# Shaping an antibody against a Synergistota cofactor biosynthesis domain

The target is a dinitrogenase iron-molybdenum cofactor biosynthesis domain-containing protein from Synergistota. Its binding site combines a strand, a loop rich in glycine and proline, and two helices. The binder is an antibody Fv, with a heavy chain (HC) and a light chain (LC). All structures and binding effects described here are computed, not measured.

Target sequence: MKKAAVALDGGVVSEHFGRTREFLFVTIEDGKETKRELLAPPGGEHVPGLFPNWVKSMGADTVVAGGMGAQAKNLFRSFGIEICTVPPMDAESAVKALLSGSLESVDKECDHGHGRTCGK

Starting antibody: VH: DVQLQESGPSLVKPSQTLSLTCSVTGDSVTFIIWSWIRKFPGNRLEYMGFVEDDDDTGYNPSLKSRISITRDTSKNQYYLDLNSVTTEDTATYYCANYFLDYWGQGTLVTVSA VL: DIVLTQSPATLSVTPGNSVSLSCRASQSVSKNLHWYQQKSHESPRLLIKYASKLDSGIPSRFSGSGSGTDFTLSINSVETEDFGMYFCQQSRGKFLTFGGGTKLEIK

Folding the sequences together gives this model.
């Protein structure tokens, strides 16, 4: 069982993680979606650690966003949560690619010299 | 599992600073945002504020001029200082994680002359 | 601030009967509404998160519903260990706020 958190603005993967208005949580078993849940993140004033901690508390293994700051990335890495940075795309396209194992991170920060398939 | 324990004085005089410590034990590496909450006589709960990594804080506006929340990660301890207390600050004080699913046992602080 | 209004303030019930507790928010909190139980001399205990998600280890006789501004906690077949205070809490606003509580007591 794996869970992905997809940061969304208006049905499109959010380009700014810290300003994300909704997260789609998708539970995946054997490459199939078994559950999904669309939730508004915690409110309050922007605090860099708030959203990463919340995503962790929801049990996500992977976070999908268009971009995020260094502090959020560091927190996700320390939590063991995979970061998947994607170009602008609608939520259903991102979920479909995630389920089929074809969603690729386009993060220029590649520590292995190659892009990575997300959600493995 | 995570355990939280409040400590500090049970009696504070008006106009003094109330100072409490929250000690965190167990497997706590997954939570970096910690909160203080208090419960007044009459069962009203009030969220006081939080502290996170890099000492960023958020305080309840009703307390902003009087409250300070700090941390010492080398000791796994978080601190509450509430300045210039009055009898209206008499309450049971709790530390908890930000999402309020882990709570300390609470400590009653009475403010009285 | 988002004000949460709980009703009734006190609810008397005979064990075995079912009850519903209400929480209303002054503005929409979406599904970001959580329920806590607090017994005498104990810390608050999370029961329901995100309006309807039962927390781990909580008996299935507890359930929650609602979204936006109107929320309900239901207890099916109340047991003697269920007596105490119940609070709702929202996490959508700038600051976390609690309802005033409902006292569940034996009739």

On the target, strand residues E37 to L39 lead into the loop from A40 to G49. One helix presents L50, N53, W54, K56, S57 and M58, and the other Q71, L75, S78 and F79. Antibody residues always carry HC or LC and are numbered sequentially along each chain; unprefixed residues are the target's. Each design is compared with the parent sequence, the best one up to that point.

## HC F99->L

HC F99, in CDR-H3, lies against L50, N53, W54 and S57. Replacing it with leucine gives a large predicted loss. The complex can no longer be modelled reliably, probably because leucine, though hydrophobic, cannot cover the helix as a broad ring does. The change is dropped.

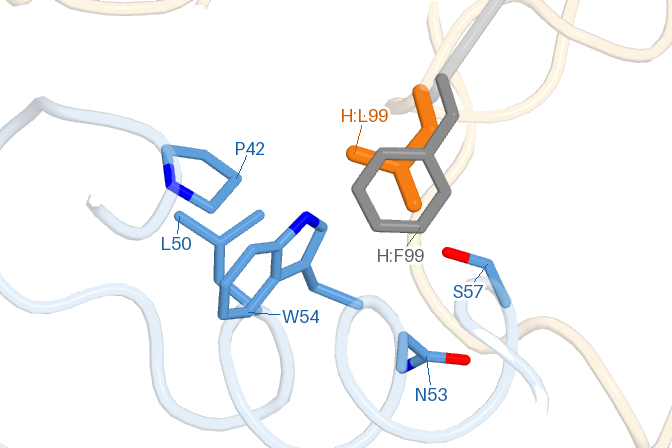
HC F99->L beside target P42, L50, N53, W54 and S57, with the old side chain gray, the new one orange and target residues blue. Here and below, any dashes link polar atoms that lie close in one sampled model; the text follows the consensus of the predictions, so the two can differ.

## HC T30->V + LC Y50->K

HC T30 rests against K56, while LC Y50 touches W54 and M58 and hydrogen-bonds to W54. The double variant is expected to be a much weaker binder and is discarded. Its placement is uncertain. A charge beside the largely nonpolar W54 and M58 could be costly, but so could removing the threonine hydroxyl.

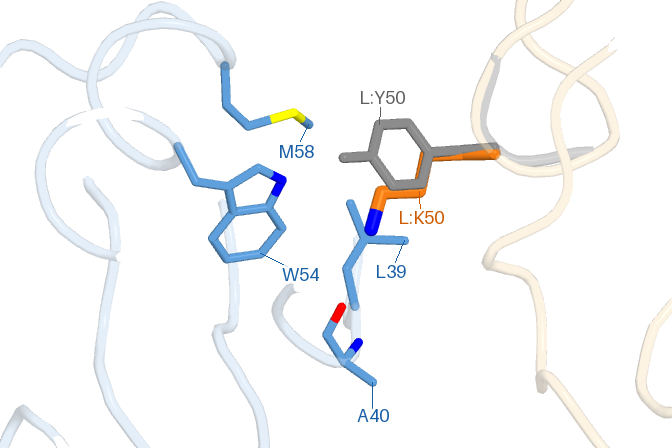
LC Y50->K, laid onto the parent's pose, near target L39, A40, W54 and M58.

## HC D54->E + HC T57->A + HC D101->E

HC D54 hydrogen-bonds to Q71; HC T57 and HC D101 make no lasting target contact. Predicted binding is essentially unchanged, so the parent sequence stays. HC E54 loses the bond, HC A57 remains uninvolved and HC E101 just grazes S57. The Q71 bond appears dispensable here.

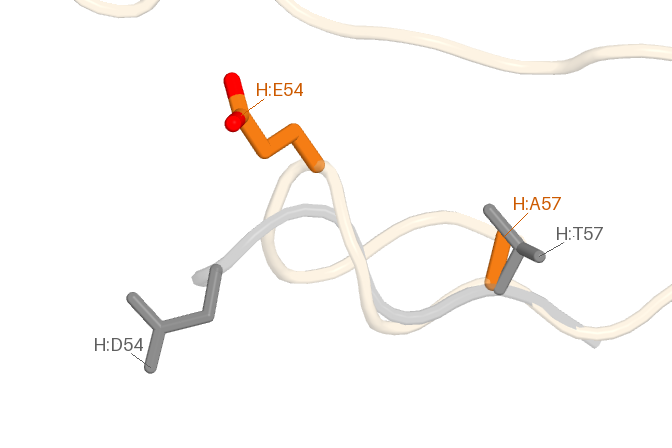
HC D54->E + HC T57->A, with the old binder laid onto the new pose and no target residue close enough to draw.

## HC I33->Q + HC F99->Y + LC S91->N

HC I33 and HC F99 both contact L50, and LC S91 pairs its backbone with that of G43. These changes are predicted to diminish binding severely and are set aside. No dependable binding mode emerges. Adding polar groups around L50 is a plausible cause, although the LC change may contribute.

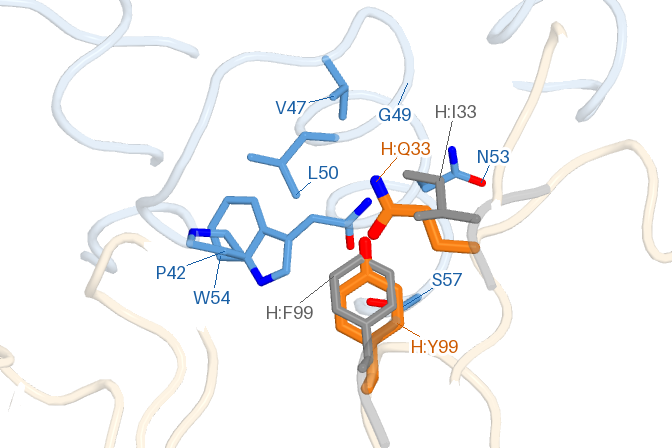
HC F99->Y + HC I33->Q among target P42, V47, G49, L50, N53, W54 and S57.

## LC L96->F

LC L96, in CDR-L3, has no persistent contact with the target. Phenylalanine nevertheless brings a large predicted loss and is not kept. The model finds no convincing placement, and contacts do not explain why. This position typically lies where HC and LC meet, so a larger ring may disturb the neighboring loops.

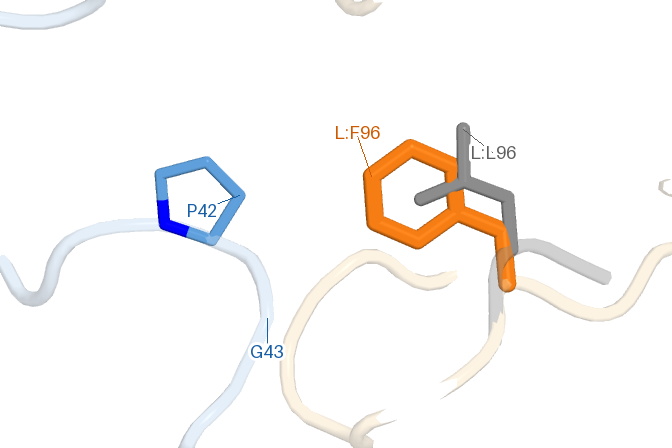
LC L96->F near target P42 and G43.

## HC T30->M + LC K31->L

HC T30 touches K56, and LC K31 lies along L39. This pair is expected to make a far weaker binder, leaving the parent sequence in place. The bound arrangement is again unresolved. Both losses involving HC T30 remove its small polar side chain, but each includes an LC change, so its importance remains uncertain.

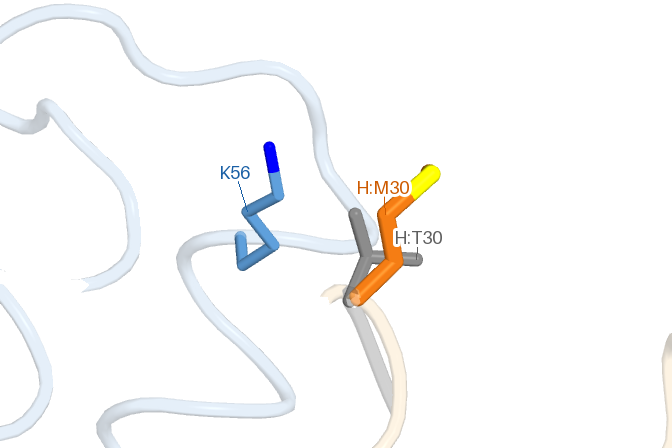
HC T30->M beside target K56.

## HC F50->M + HC Y98->H + LC K53->R

HC F50 contacts V47, and HC Y98 contacts L50. LC K53 forms a salt bridge with E37 but sits near the positive K35. The result is a clear predicted loss, and none of the changes is retained.

HC M50 still meets V47, and HC I32 gains contact with N53, but HC H98 only skims L50. LC R53 keeps the salt bridge while approaching K3 as well as K35. Poorer coverage of L50 and added repulsion are both possible reasons.

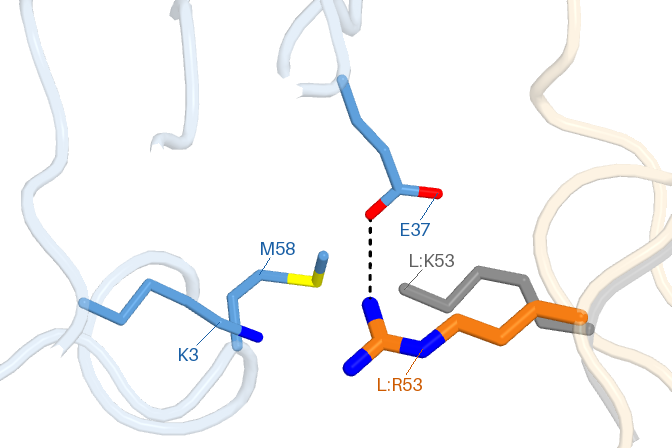
LC K53->R with target K3, E37 and M58.

## HC I32->G + HC D54->E

HC I32, in CDR-H1, leans on L75, and HC D54 bonds to Q71. Together the changes are predicted to boost binding, and this design becomes the parent sequence.

HC G32 only brushes N53, as HC E54 does Q71, but HC F31 gains contact with S78. Glycine may let CDR-H1 settle against the helices. It is the likelier contributor, since HC D54->E appeared earlier in a neutral design, though neither change is tested alone.

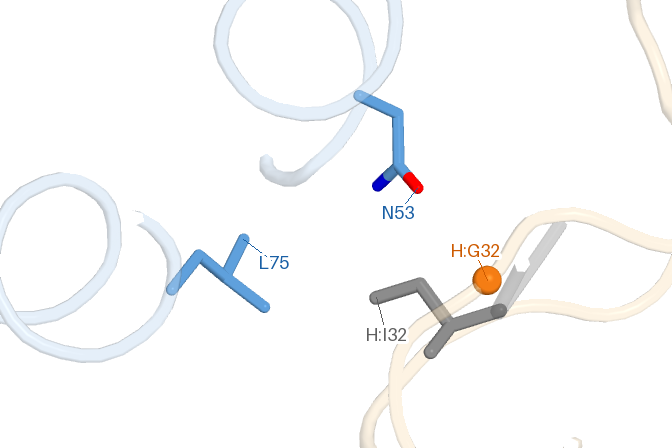
HC I32->G near target N53 and L75.

## HC D27->F + HC Y98->E

In the parent sequence, HC D27 forms a salt bridge with K56, and HC Y98 covers L50. A large predicted loss follows, and the pair is abandoned. The complex has no trustworthy model. Removing a complementary charge and placing a carboxylate against leucine could each be harmful.

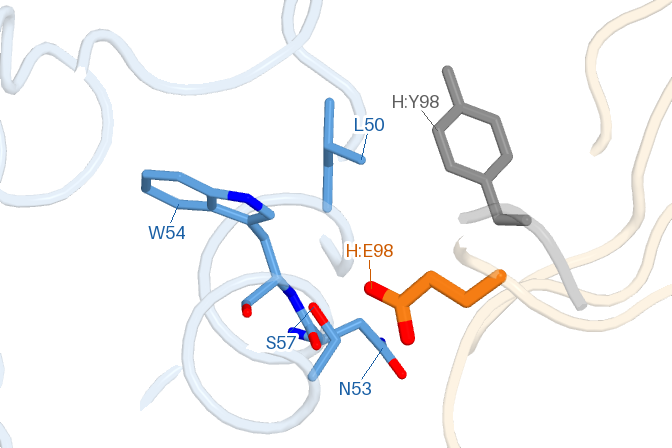
HC Y98->E, laid onto the parent's pose, with target L50, N53, W54 and S57.

## HC F31->Y + HC G32->S + LC S91->R

HC F31 contacts L75, S78 and F79, and its backbone bonds to N53. HC G32 lightly touches N53, and LC S91 bonds to the G43 backbone. The variant is expected to be a weaker binder and is not carried forward.

HC Y31 and LC R91 preserve the earlier contacts, and HC S32 grazes N53, K56 and F79. However, LC N32 loses its hydrogen bond to the P41 backbone. All three side chains grow, which may shift the fit.

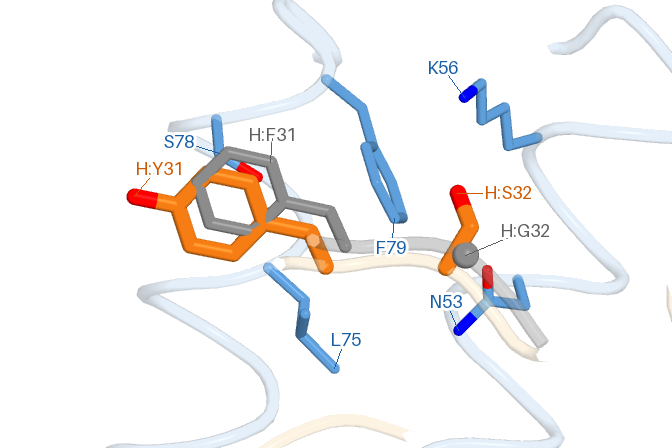
HC F31->Y + HC G32->S facing target N53, K56, L75, S78 and F79.

## LC Y50->L + LC R92->K

LC Y50 spans L39, W54 and M58 and bonds to W54, while LC R92 bonds to the P41 backbone. Predicted binding holds about level, and the parent sequence is retained.

LC L50 keeps only M58, and LC K53 loses its close packing with E37. Meanwhile LC K92 makes a backbone bond with G43, and LC K94 reaches H46. Gains may offset losses, but tyrosine is apparently not indispensable at LC position 50.

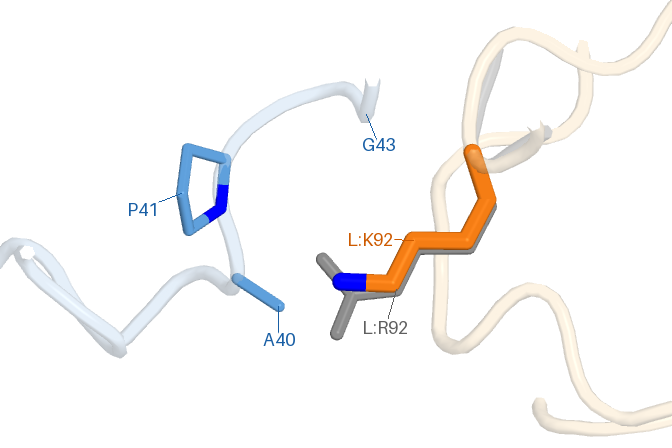
LC R92->K beside target A40, P41 and G43.

## HC F31->L

HC F31 sets its ring against L75, S78 and F79, with its backbone bonded to N53. Leucine yields a predicted gain and enters the parent sequence. In this model it retains only the S78 contact, so contacts do not account for the gain. A smaller hydrophobic group may fit with less strain, consistent with the loss in the design carrying tyrosine here.

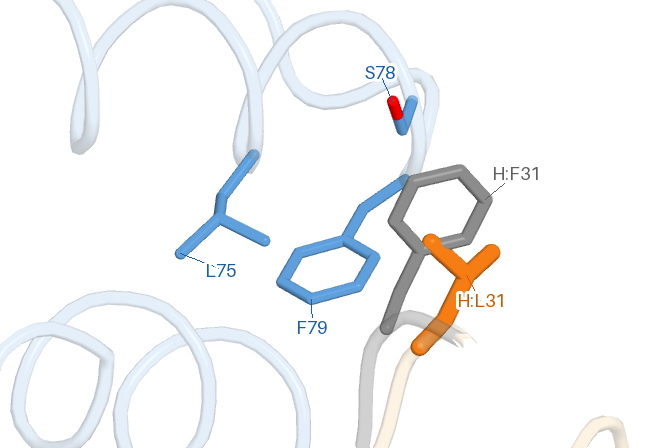
HC F31->L against target L75, S78 and F79.

## HC Y98->F

HC Y98 lies against L50 and differs from phenylalanine only by a hydroxyl. Removing that group is predicted to diminish binding, so tyrosine stays. HC F98 still meets L50, while LC R92 loses contact with A40. The hydroxyl may help position nearby loops, though no target hydrogen bond explains its value.

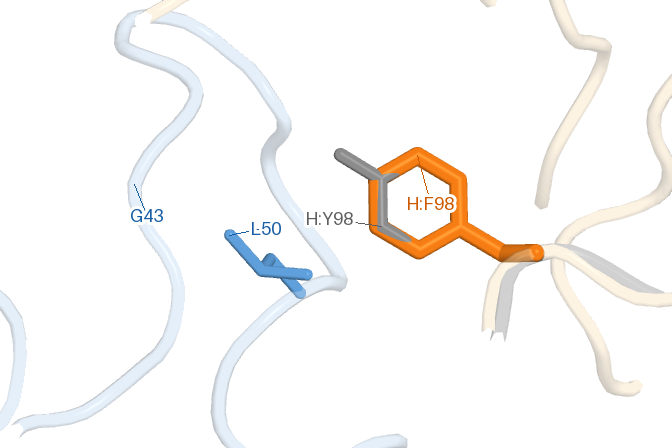
HC Y98->F near target G43 and L50.

## HC D101->E + LC K53->I + LC F95->I

LC K53 lies against E37 and forms a salt bridge with it, close to K35. HC D101 and LC F95 have no stable target contacts. This design is expected to be a stronger binder, and all three changes are adopted.

LC I53 still touches E37, giving up both the salt bridge and the repulsion. HC E101 grazes S57, and LC I95 stays uninvolved. Elsewhere HC L31 bonds to N53 through its backbone, HC F99 reaches P42 and LC K31 meets L39, while LC R92 leaves A40. Removing a positive charge near K35 may help, in keeping with the earlier arginine result, but its share cannot be isolated.

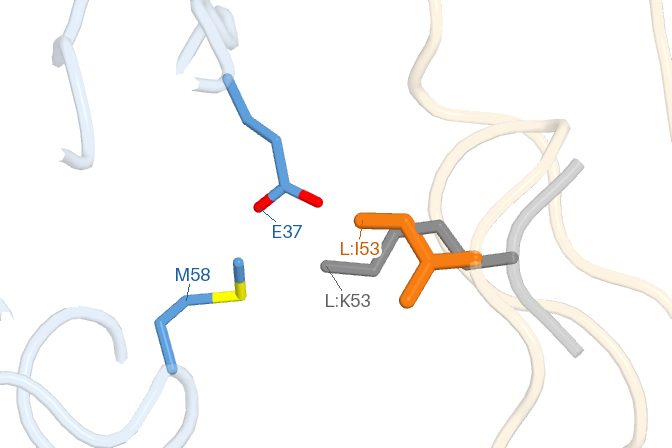
LC K53->I beside target E37 and M58.

## HC E52->D + HC D53->V + LC G93->L

HC E52, in CDR-H2, hydrogen-bonds to the G49 backbone. HC D53 makes no sustained contact, and LC G93 just reaches G43. The combination produces a predicted gain and becomes the parent sequence.

HC D52 now lies against V47 and P48, and HC V53 against P48 and G49. HC E54 touches P48 and bonds to Q71. LC L93 remains peripheral, while LC K94 gains contact with G43. Contacts from HC I33 to N53 and HC D56 to P48 disappear. A less charged CDR-H2 probably suits this nonpolar stretch of loop, though the changes are not separated.

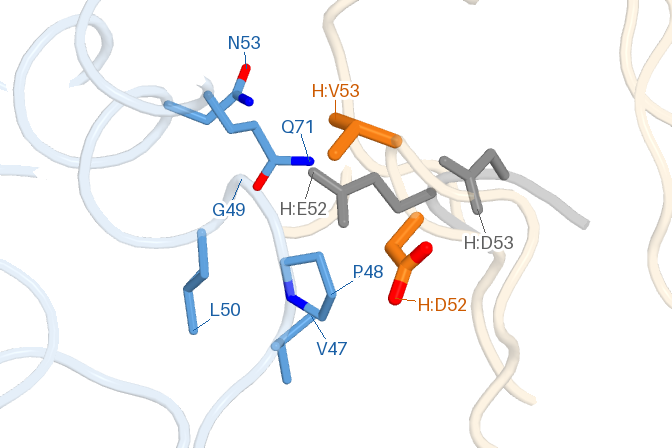
HC E52->D + HC D53->V with target V47, P48, G49, L50, N53 and Q71.

## LC L93->S

LC L93 makes only glancing contact with G43. Serine leaves predicted binding about the same, so leucine remains. LC S93 brushes G43 and G44. This tolerance suggests that the preceding gain owes little to the leucine's bulk.

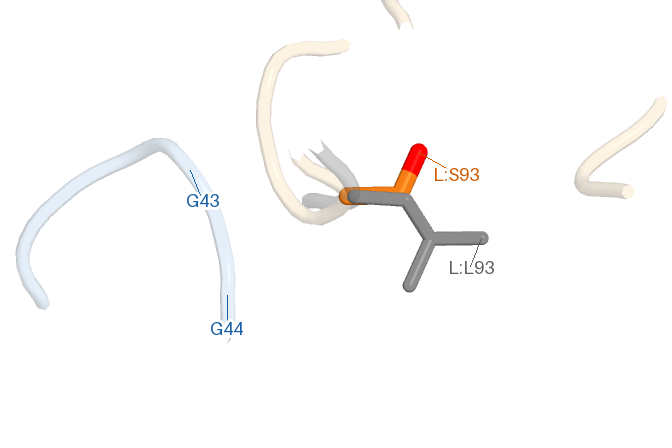
LC L93->S near target G43 and G44.

## The final design

The best design carries HC F31->L + HC I32->G + HC E52->D + HC D53->V + HC D54->E + HC D101->E + LC K53->I + LC G93->L + LC F95->I. It is expected to be a much stronger binder than the starting antibody, and its interface is modelled with confidence.

Final antibody: VH: DVQLQESGPSLVKPSQTLSLTCSVTGDSVTLGIWSWIRKFPGNRLEYMGFVDVEDDTGYNPSLKSRISITRDTSKNQYYLDLNSVTTEDTATYYCANYFLEYWGQGTLVTVSA VL: DIVLTQSPATLSVTPGNSVSLSCRASQSVSKNLHWYQQKSHESPRLLIKYASILDSGIPSRFSGSGSGTDFTLSINSVETEDFGMYFCQQSRLKILTFGGGTKLEIK

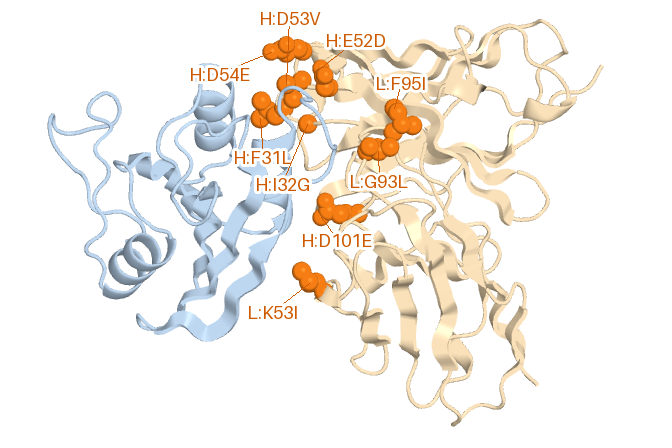
The final complex, with the target pale blue, the binder pale orange and side chains that differ from the start as orange spheres.

## What the target wants

The predictions favor an aromatic center against the helix bearing L50 and W54: phenylalanine at HC 99 and tyrosine at HC 98, supported by HC I33. Beside it, they favor leucine at HC 31, which in the final model meets L75, S78 and F79, and glycine at HC 32. HC D27 supplies a negative charge opposite K56.

Along the target loop, the favored design places HC F50, HC D52 and HC V53 against V47 to G49, with HC E54 reaching Q71. LC S91, LC R92 and LC K94 make backbone bonds to G43 and G44, and LC K94 pairs with E45. Near the strand, LC Y50 covers W54 and M58, and uncharged LC I53 meets E37.

The clearest changes to avoid, each predicted to weaken binding on its own, are leucine at HC 99, phenylalanine at HC 98 and phenylalanine at LC 96. Combined changes also caution, less firmly, against polar groups crowding L50, replacing HC T30, enlarging LC S91 and bringing more positive charge toward K3 and K35.